# Editing an antibody against a response regulator receiver domain

The target is a response regulator receiver domain-containing protein from Acidobacteriota.

Target sequence: MSEIAATAPSKPRVLVADDEQVIANTLAIILNQAGFEARAVYSGEKAIECLDSFQPNMLISDVIMTGMTGIEAAIATRAKMPNCKILLFSGQAATADLLEKARALGHEFEILAKPVHPTDLLAKLRS

Starting antibody Fv, numbered sequentially along each chain: VH: EVQLVQSGAEVKKPGESLKISCKGSGYDFTRYYIGWVRQMPGKGLEWMGIISLYVSLIRYSPSFQGQVTISADKSITTAYLQWSSLKASDTAMYYCARLRVFDDLSYDYWGQGTLVTVSS VL: DIVMTQTPLSSPVTLGQPASISCRSSQSLVGPSGNNYLSWLQQRPGQPPRLLIYKASNRFSGVPDRFSGSGAGTDFTLKISRVEAEDVGVYYCMQLFRVPFTFGGGTKVEIK

Modelled complex:
Amino acid sequence: MSEIAATAPSKPRVLVADDEQVIANTLAIILNQAGFEARAVYSGEKAIECLDSFQPNMLISDVIMTGMTGIEAAIATRAKMPNCKILLFSGQAATADLLEKARALGHEFEILAKPVHPTDLLAKLRS
Amino acid sequence: EVQLVQSGAEVKKPGESLKISCKGSGYDFTRYYIGWVRQMPGKGLEWMGIISLYVSLIRYSPSFQGQVTISADKSITTAYLQWSSLKASDTAMYYCARLRVFDDLSYDYWGQGTLVTVSS
Amino acid sequence: DIVMTQTPLSSPVTLGQPASISCRSSQSLVGPSGNNYLSWLQQRPGQPPRLLIYKASNRFSGVPDRFSGSGAGTDFTLKISRVEAEDVGVYYCMQLFRVPFTFGGGTKVEIK
């Protein structure tokens, strides 16, 4: 080969974390149909466990989850994969206090307001 | 009961390495960070940095970045503070403390301290 | 870095009388939710620090009600309503508004 054929750009890998399984599964299906390689997980702990094997380009997570919060999962993901894009789903009043505490530790994240509309999500991920 | 138990006092010479430990027990470590605090003889408190035992995330005070290494073994809920080459100016009491983050941001339980003495 | 300034440096008090310790921060410690990220710690002679007050006014579990915290923004106060012999020690304010977390210089409380 006079030029190494670049493998076709792999689909961007998106990890979707939400302890509401229907929401996580639905978003993953939409993302898979839209040209991403998406995988749903249902806890922050599982999201972290998947980082090495899945190697996501993007993490999308609900902030409030049972056990490890989406903020904690985001912090861990950024530490391990600094180039991973992170989007958190946030209700206005319920999560402001948690985001302030993350900011105190030097962590700020991009937020999508709930309810998450697929069109807005796709626009955000493609930008 | 929540406990933070630190390793014993150390007497060292300049240039030697050292690793001190802080073992937490009696709580769910997934909700807490461990911070390290220095108190030089006769002086106040200085924040050195934090580590999350759950995700092994580390943050240093700029004053201590590159001067010490903070690490942890999450399987035994133990945090470590280590020096590759001690200086006489490292003589101090070193405390570990448990940081609550997402319930109420505060250092709620403290270890008993580890006195490090570095002298020729 | 947020500078924390405590006054007085030393507070000799008569047993049973009140003590008041002031802490001023170089920047506001108030987040958008209205929380003040200020803690008060007590260090008795020869002992590690212990938490007294968090978020400016919340007493930590097991802390006697003679200890109270007040203030907001940049100005905070720790009060001991009736000083007891066991209250001798150095008191520190500490901001947790943002890293690096910083402490005041300390206030020594002694019985005169």

Every structure and binding effect described here is a computed prediction, not a measurement.

## Round 1: heavy Leu105Ile + light Gly31Glu + light Leu96Ile

Heavy Leu105Ile + light Gly31Glu + light Leu96Ile is predicted to impair binding severely. Originally, both leucines graze target Ala104, the heavy one also Lys101, and the glycine brushes target Glu100. The variant cannot be placed reliably on the target. A new carboxylate beside Glu100 may be repelled, but the three edits cannot be judged separately.

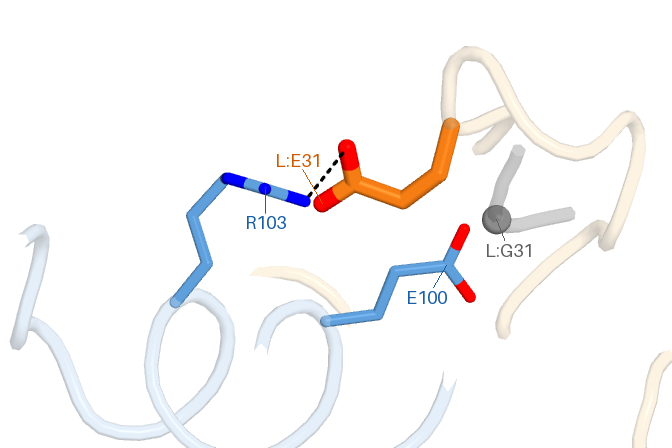
Light Gly31Glu beside target Glu100 and Arg103, with the old residue gray, the new orange and the target's blue. The close-ups each come from a single predicted structure, whose polar contacts are dashed; a bond that most other predictions lack is treated as absent in the text.

## Round 2: heavy Leu53Gln

With heavy Leu53Gln, predicted affinity falls. Neither side chain at this CDR-H2 position keeps hold of the target, and heavy Leu105 actually gains packing against target Lys101, so the contacts do not explain the loss.

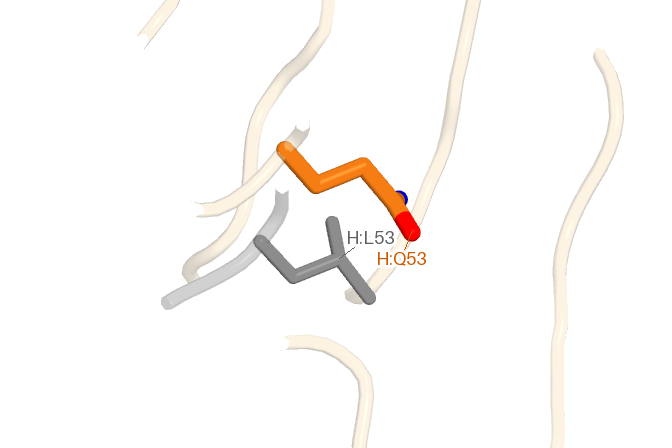
Heavy Leu53Gln, with no target residue near enough to draw.

## Round 3: light Val99Ala

Light Val99Ala is predicted to destabilize the complex. This CDR-L3 valine makes a backbone-to-backbone hydrogen bond with target Ala104 and rests against target Leu105. The variant's binding geometry is uncertain. Alanine could keep the backbone bond, so the likelier cost is lost hydrophobic bulk.

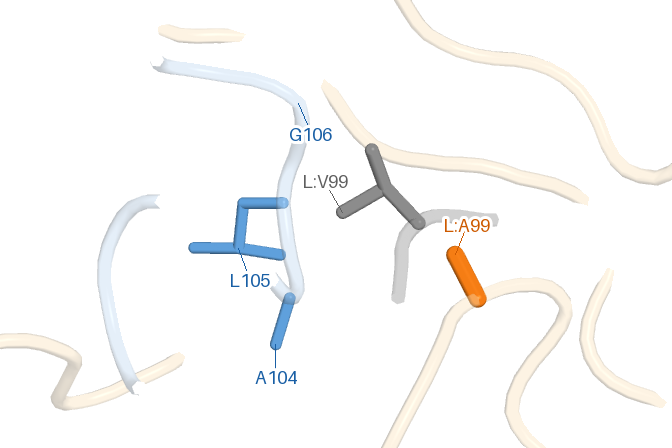
Light Val99Ala with target Ala104, Leu105 and Gly106.

## Round 4: heavy Tyr54Phe

Predicted affinity decreases with heavy Tyr54Phe. The CDR-H2 tyrosine lies against target Met68 and hydrogen-bonds to target Glu45. Phenylalanine keeps Met68 and adds target Ile48, but has no hydroxyl for the bond. The extra packing apparently fails to compensate.

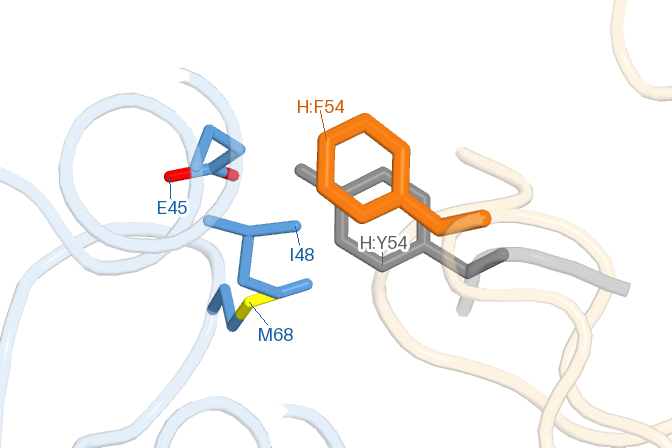
Heavy Tyr54Phe among target Glu45, Ile48 and Met68.

## Round 5: heavy Tyr33Arg + heavy Arg59Lys + heavy Phe102Leu

Predicted affinity falls sharply with heavy Tyr33Arg + Arg59Lys + Phe102Leu. In the current lead, heavy Tyr33 leans on target Leu105, whose backbone accepts a hydrogen bond from heavy Arg59. Heavy Phe102 nestles among target Ile71, Glu72, Leu98 and Lys101. The edits span all three heavy loops and yield no dependable model of the complex, leaving the blame unassigned.

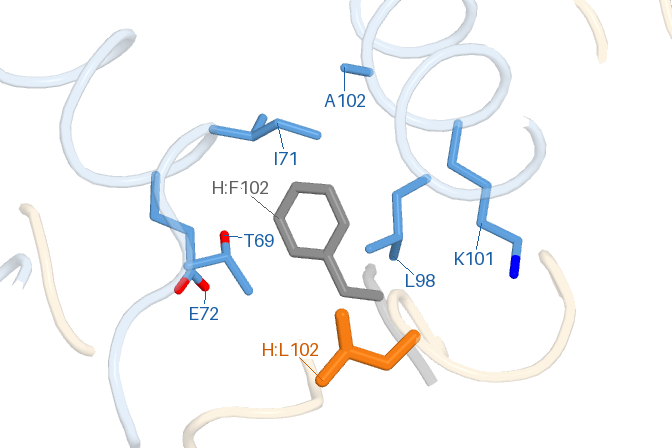
Heavy Phe102Leu near target Ile71, Glu72, Leu98 and Lys101.

## Round 6: light Val99Asp

Light Val99Asp is predicted to destabilize the complex greatly. No trustworthy arrangement emerges, but aspartate would put a charge where valine meets target Leu105. Stripping water from an unpaired charge is costly, which may be why it fares worse than alanine.

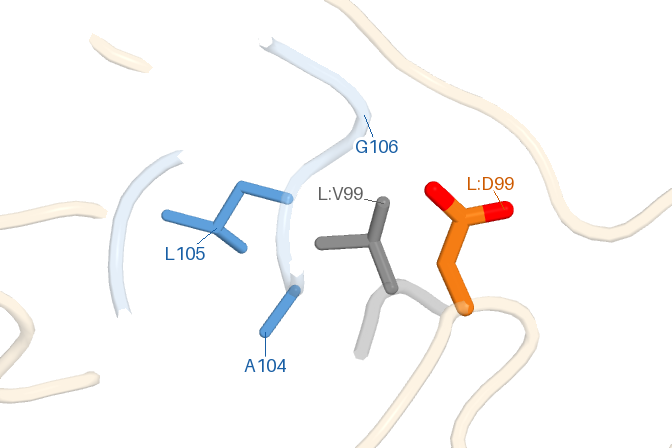
Light Val99Asp with target Ala104, Leu105 and Gly106.

## Round 7: heavy Arg31Tyr

Heavy Arg31Tyr brings a large decrease in predicted affinity. This CDR-H1 arginine only skims target Gly67, and the variant's placement is unresolved. So faint a contact does not explain the loss, though the positive charge may help near target Glu72.

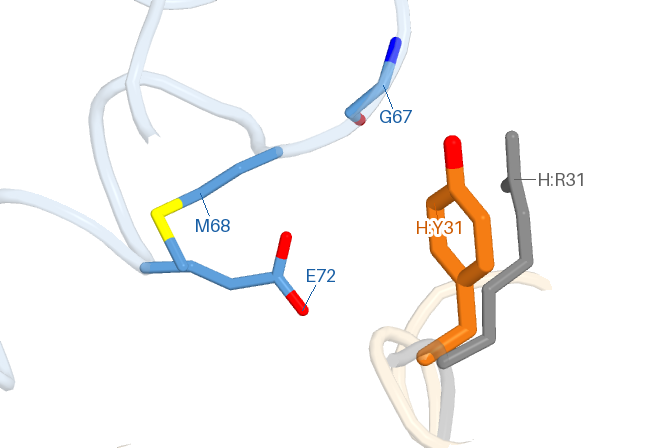
Heavy Arg31Tyr, overlaid on the earlier design's pose, near target Gly67, Met68 and Glu72.

## Round 8: heavy Thr30Ile

Heavy Thr30Ile is predicted to improve binding and enters the current lead. Neither residue at this CDR-H1 position touches the target consistently, but heavy Phe102 gains packing against target Ala102. The benefit may be indirect, perhaps through loop positioning.

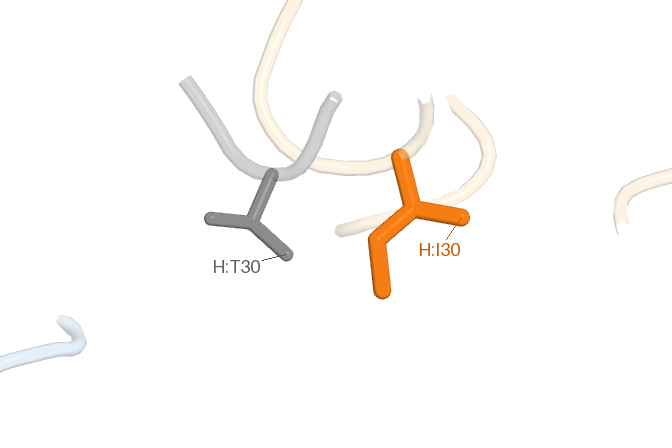
Heavy Thr30Ile, with the old binder overlaid on the new pose and no target residue close enough to draw.

## Round 9: heavy Leu99Phe

Heavy Leu99Phe is predicted to impair binding. In CDR-H3, the larger ring only grazes target Leu105, just as leucine does. Elsewhere, light Gly31 gains a backbone hydrogen bond to target Glu100, but heavy Arg31 loses a salt bridge with target Glu72. Heavy Leu57 also leaves target His107, and light Tyr37 leaves target Lys101. The added bulk may shift the surrounding loops.

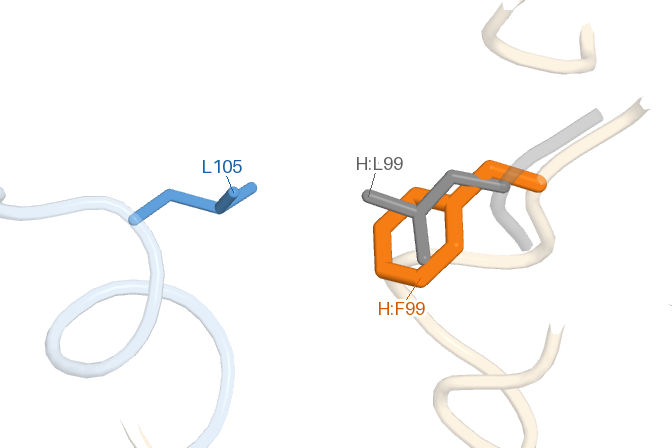
Heavy Leu99Phe beside target Leu105.

## Round 10: heavy Val55Ile + heavy Leu57Gln + heavy Arg59Asn

With heavy Val55Ile + Leu57Gln + Arg59Asn, all in CDR-H2, predicted affinity decreases. Heavy position 55 keeps target Glu72 and Ile75 but loses Ala76, while position 57 trades target His107 for Ile75. Heavy Asn59, probably too short, lacks arginine's hydrogen bond to the target Leu105 backbone. Packing against target Lys101 and Ala102 also thins elsewhere. Any of these changes could contribute.

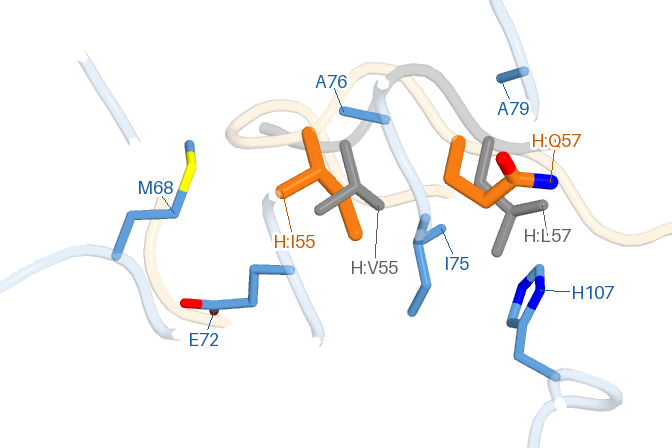
Heavy Val55Ile + Leu57Gln near target Glu72, Ile75, Ala76 and His107.

## Round 11: light Ser33Thr

Predicted affinity rises with light Ser33Thr, which joins heavy Thr30Ile in the current lead. The CDR-L1 serine hydrogen-bonds to target Glu100 through both backbone and side chain. Threonine preserves those bonds and also packs against target Ala96 and Glu100. Its extra methyl group plausibly tightens the fit without sacrificing the hydroxyl.

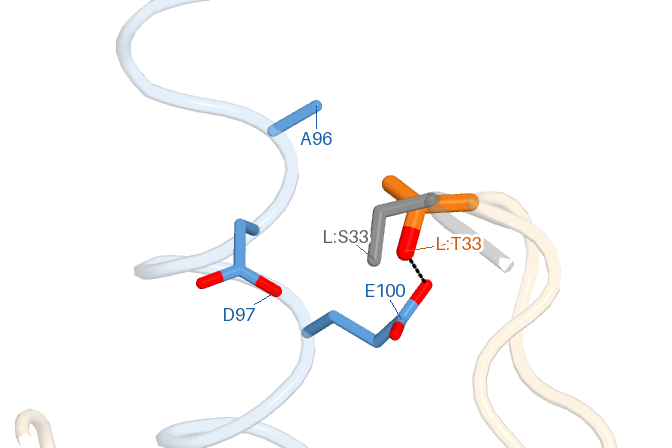
Light Ser33Thr with target Ala96, Asp97 and Glu100.

## Round 12: light Arg98Ile

Light Arg98Ile is predicted to destabilize the complex. The CDR-L3 arginine hardly reaches target Ala104, whereas isoleucine sits against it, so the contacts leave the result unexplained. Added packing alone does not guarantee a gain.

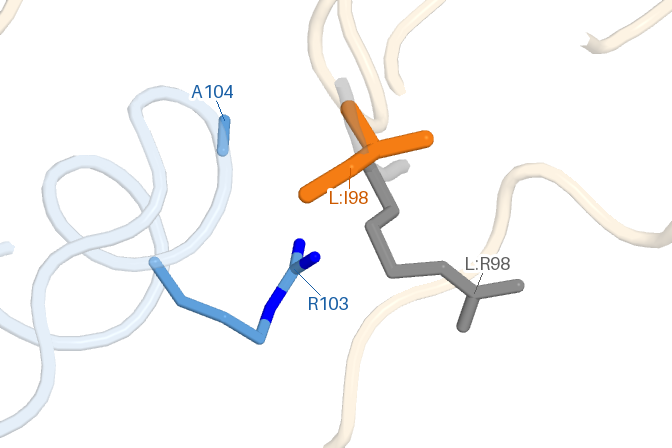
Light Arg98Ile beside target Arg103 and Ala104.

## Round 13: light Gly31Ala + light Phe97Tyr + light Arg98Gln

Under light Gly31Ala + Phe97Tyr + Arg98Gln, predicted affinity falls. Light Ala31 now presses on target Glu100, but neighboring light Pro32 loses that contact. Light Tyr97 keeps the packing against target Arg103 and adds a backbone hydrogen bond, while light Gln98 only brushes target Arg103 and Ala104. A disturbed CDR-L1 or the lost positive charge could be responsible.

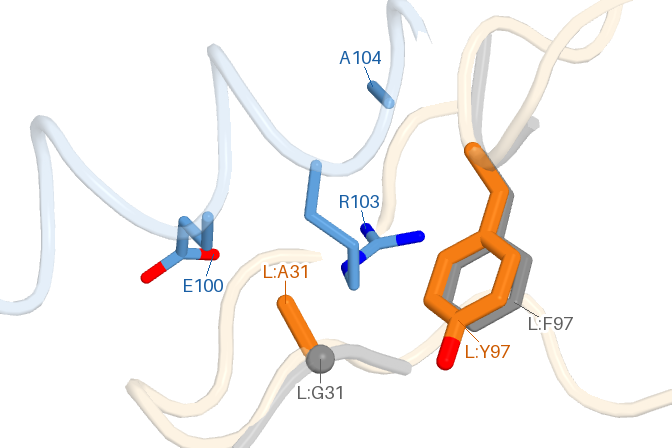
Light Phe97Tyr + Gly31Ala with target Glu100, Arg103 and Ala104.

## Round 14: light Asn35Asp

Light Asn35Asp is predicted to impair binding drastically. The CDR-L1 asparagine hydrogen-bonds to target Asp97. Aspartate has nearly the same shape, but loses that bond and sets a negative charge close to target Asp97 and Glu100. Repulsion from this acidic patch is the likely cause.

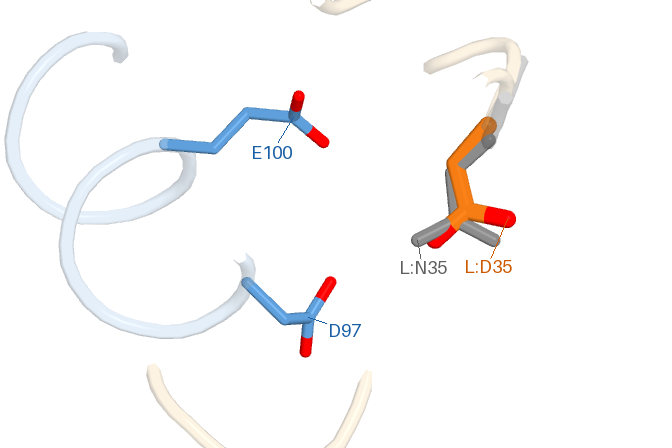
Light Asn35Asp beside target Asp97 and Glu100.

## Round 15: light Phe97Tyr

Light Phe97Tyr alone leaves predicted affinity about level and is not kept. Both rings rest on target Arg103, and the variant's added backbone hydrogen bond brings no evident benefit. This suggests that the loss in round 13 involves the other edits.

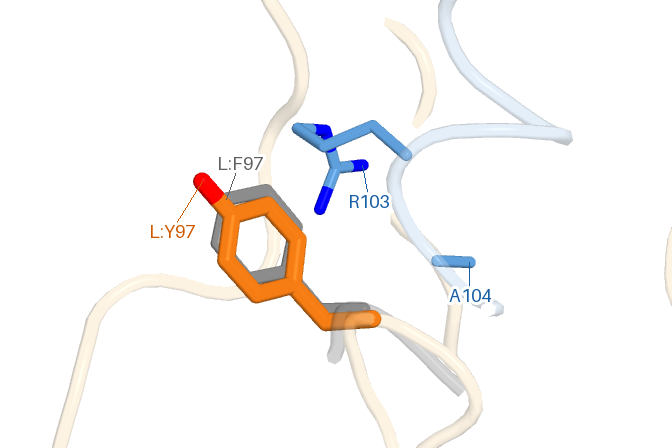
Light Phe97Tyr with target Arg103 and Ala104.

## Round 16: heavy Phe102Arg + heavy Ser106Tyr + light Val30Leu

Heavy Phe102Arg + heavy Ser106Tyr + light Val30Leu is predicted to stabilize the complex, and all three pass into the current lead. In CDR-H3, phenylalanine contacts target Ile71, Glu72, Leu98, Lys101 and Ala102. Arginine gives up most of that packing, but lies along Glu72 and forms a salt bridge with it. It also hydrogen-bonds to the backbone of target Gly67 and, through its own backbone, to Lys101.

Elsewhere, heavy Tyr54 loses its bond to target Glu45 and light Tyr37 its packing against Lys101, while a close approach of like charges between light Lys55 and target Lys101 disappears. Heavy position 106 and light position 30 make no lasting target contact before or after. Arginine's polar interactions are a tempting explanation, but no variant isolates them.

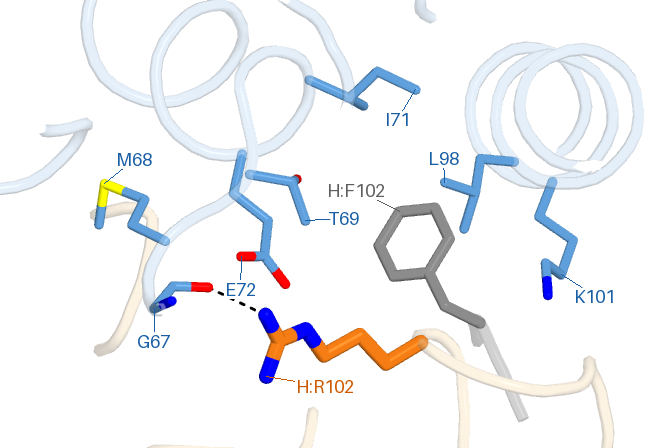
Heavy Phe102Arg among target Gly67, Ile71, Glu72, Leu98 and Lys101.

## Round 17: light Phe97Tyr

Applied to the updated lead, light Phe97Tyr leaves predicted affinity essentially unchanged, so phenylalanine stays. Both residues pack against target Arg103 and make a backbone hydrogen bond to it. The hydroxyl appears to add little.

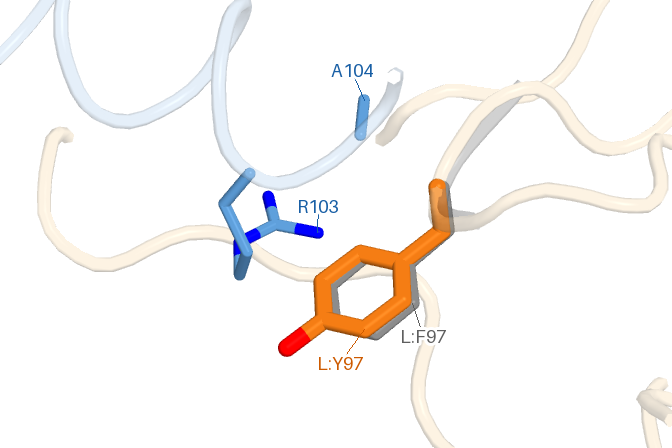
Light Phe97Tyr next to target Arg103 and Ala104.

## The resulting design

The best design comes from round 16 and carries heavy Thr30Ile + Phe102Arg + Ser106Tyr and light Val30Leu + Ser33Thr. Its predicted affinity is far above the starting antibody's, and its interface is modelled with confidence.

Final sequence: VH: EVQLVQSGAEVKKPGESLKISCKGSGYDFIRYYIGWVRQMPGKGLEWMGIISLYVSLIRYSPSFQGQVTISADKSITTAYLQWSSLKASDTAMYYCARLRVRDDLYYDYWGQGTLVTVSS VL: DIVMTQTPLSSPVTLGQPASISCRSSQSLLGPTGNNYLSWLQQRPGQPPRLLIYKASNRFSGVPDRFSGSGAGTDFTLKISRVEAEDVGVYYCMQLFRVPFTFGGGTKVEIK

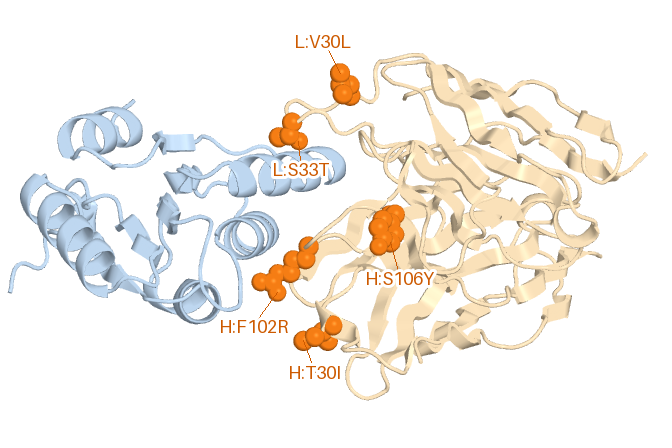
The whole final complex, with the target pale blue, the binder pale orange and side chains that differ from the start as orange spheres.

## What this target wants from a binder

The predictions favor a hydrophobic cradle around target Leu105, built from heavy Tyr33 and Val101 and light Val99 and Phe101. At light 99, valine does better than alanine and far better than aspartate. Backbone hydrogen bonds from light 97 and 99 hold target Arg103 and Ala104, with either phenylalanine or tyrosine suiting position 97.

Near target Asp97 and Glu100, they favor neutral hydrogen-bond donors: light Thr33 and Tyr37, and asparagine over aspartate at light 35. Light Pro32 adds packing.

Around target Met68, Glu72 and Ile75, they favor packing from heavy Tyr54, Val55 and Leu57. Arginine at heavy 102 complements Glu72, although its support comes only from a combined edit.

The changes to avoid are negative charge facing the acidic patch or the hydrophobic cradle, phenylalanine's bulk at heavy 99, and swapping arginine for tyrosine at heavy 31 or for isoleucine at light 98. Positions without steady contact deserve attention too, since the predictions prefer isoleucine to threonine at heavy 30 and leucine to glutamine at heavy 53.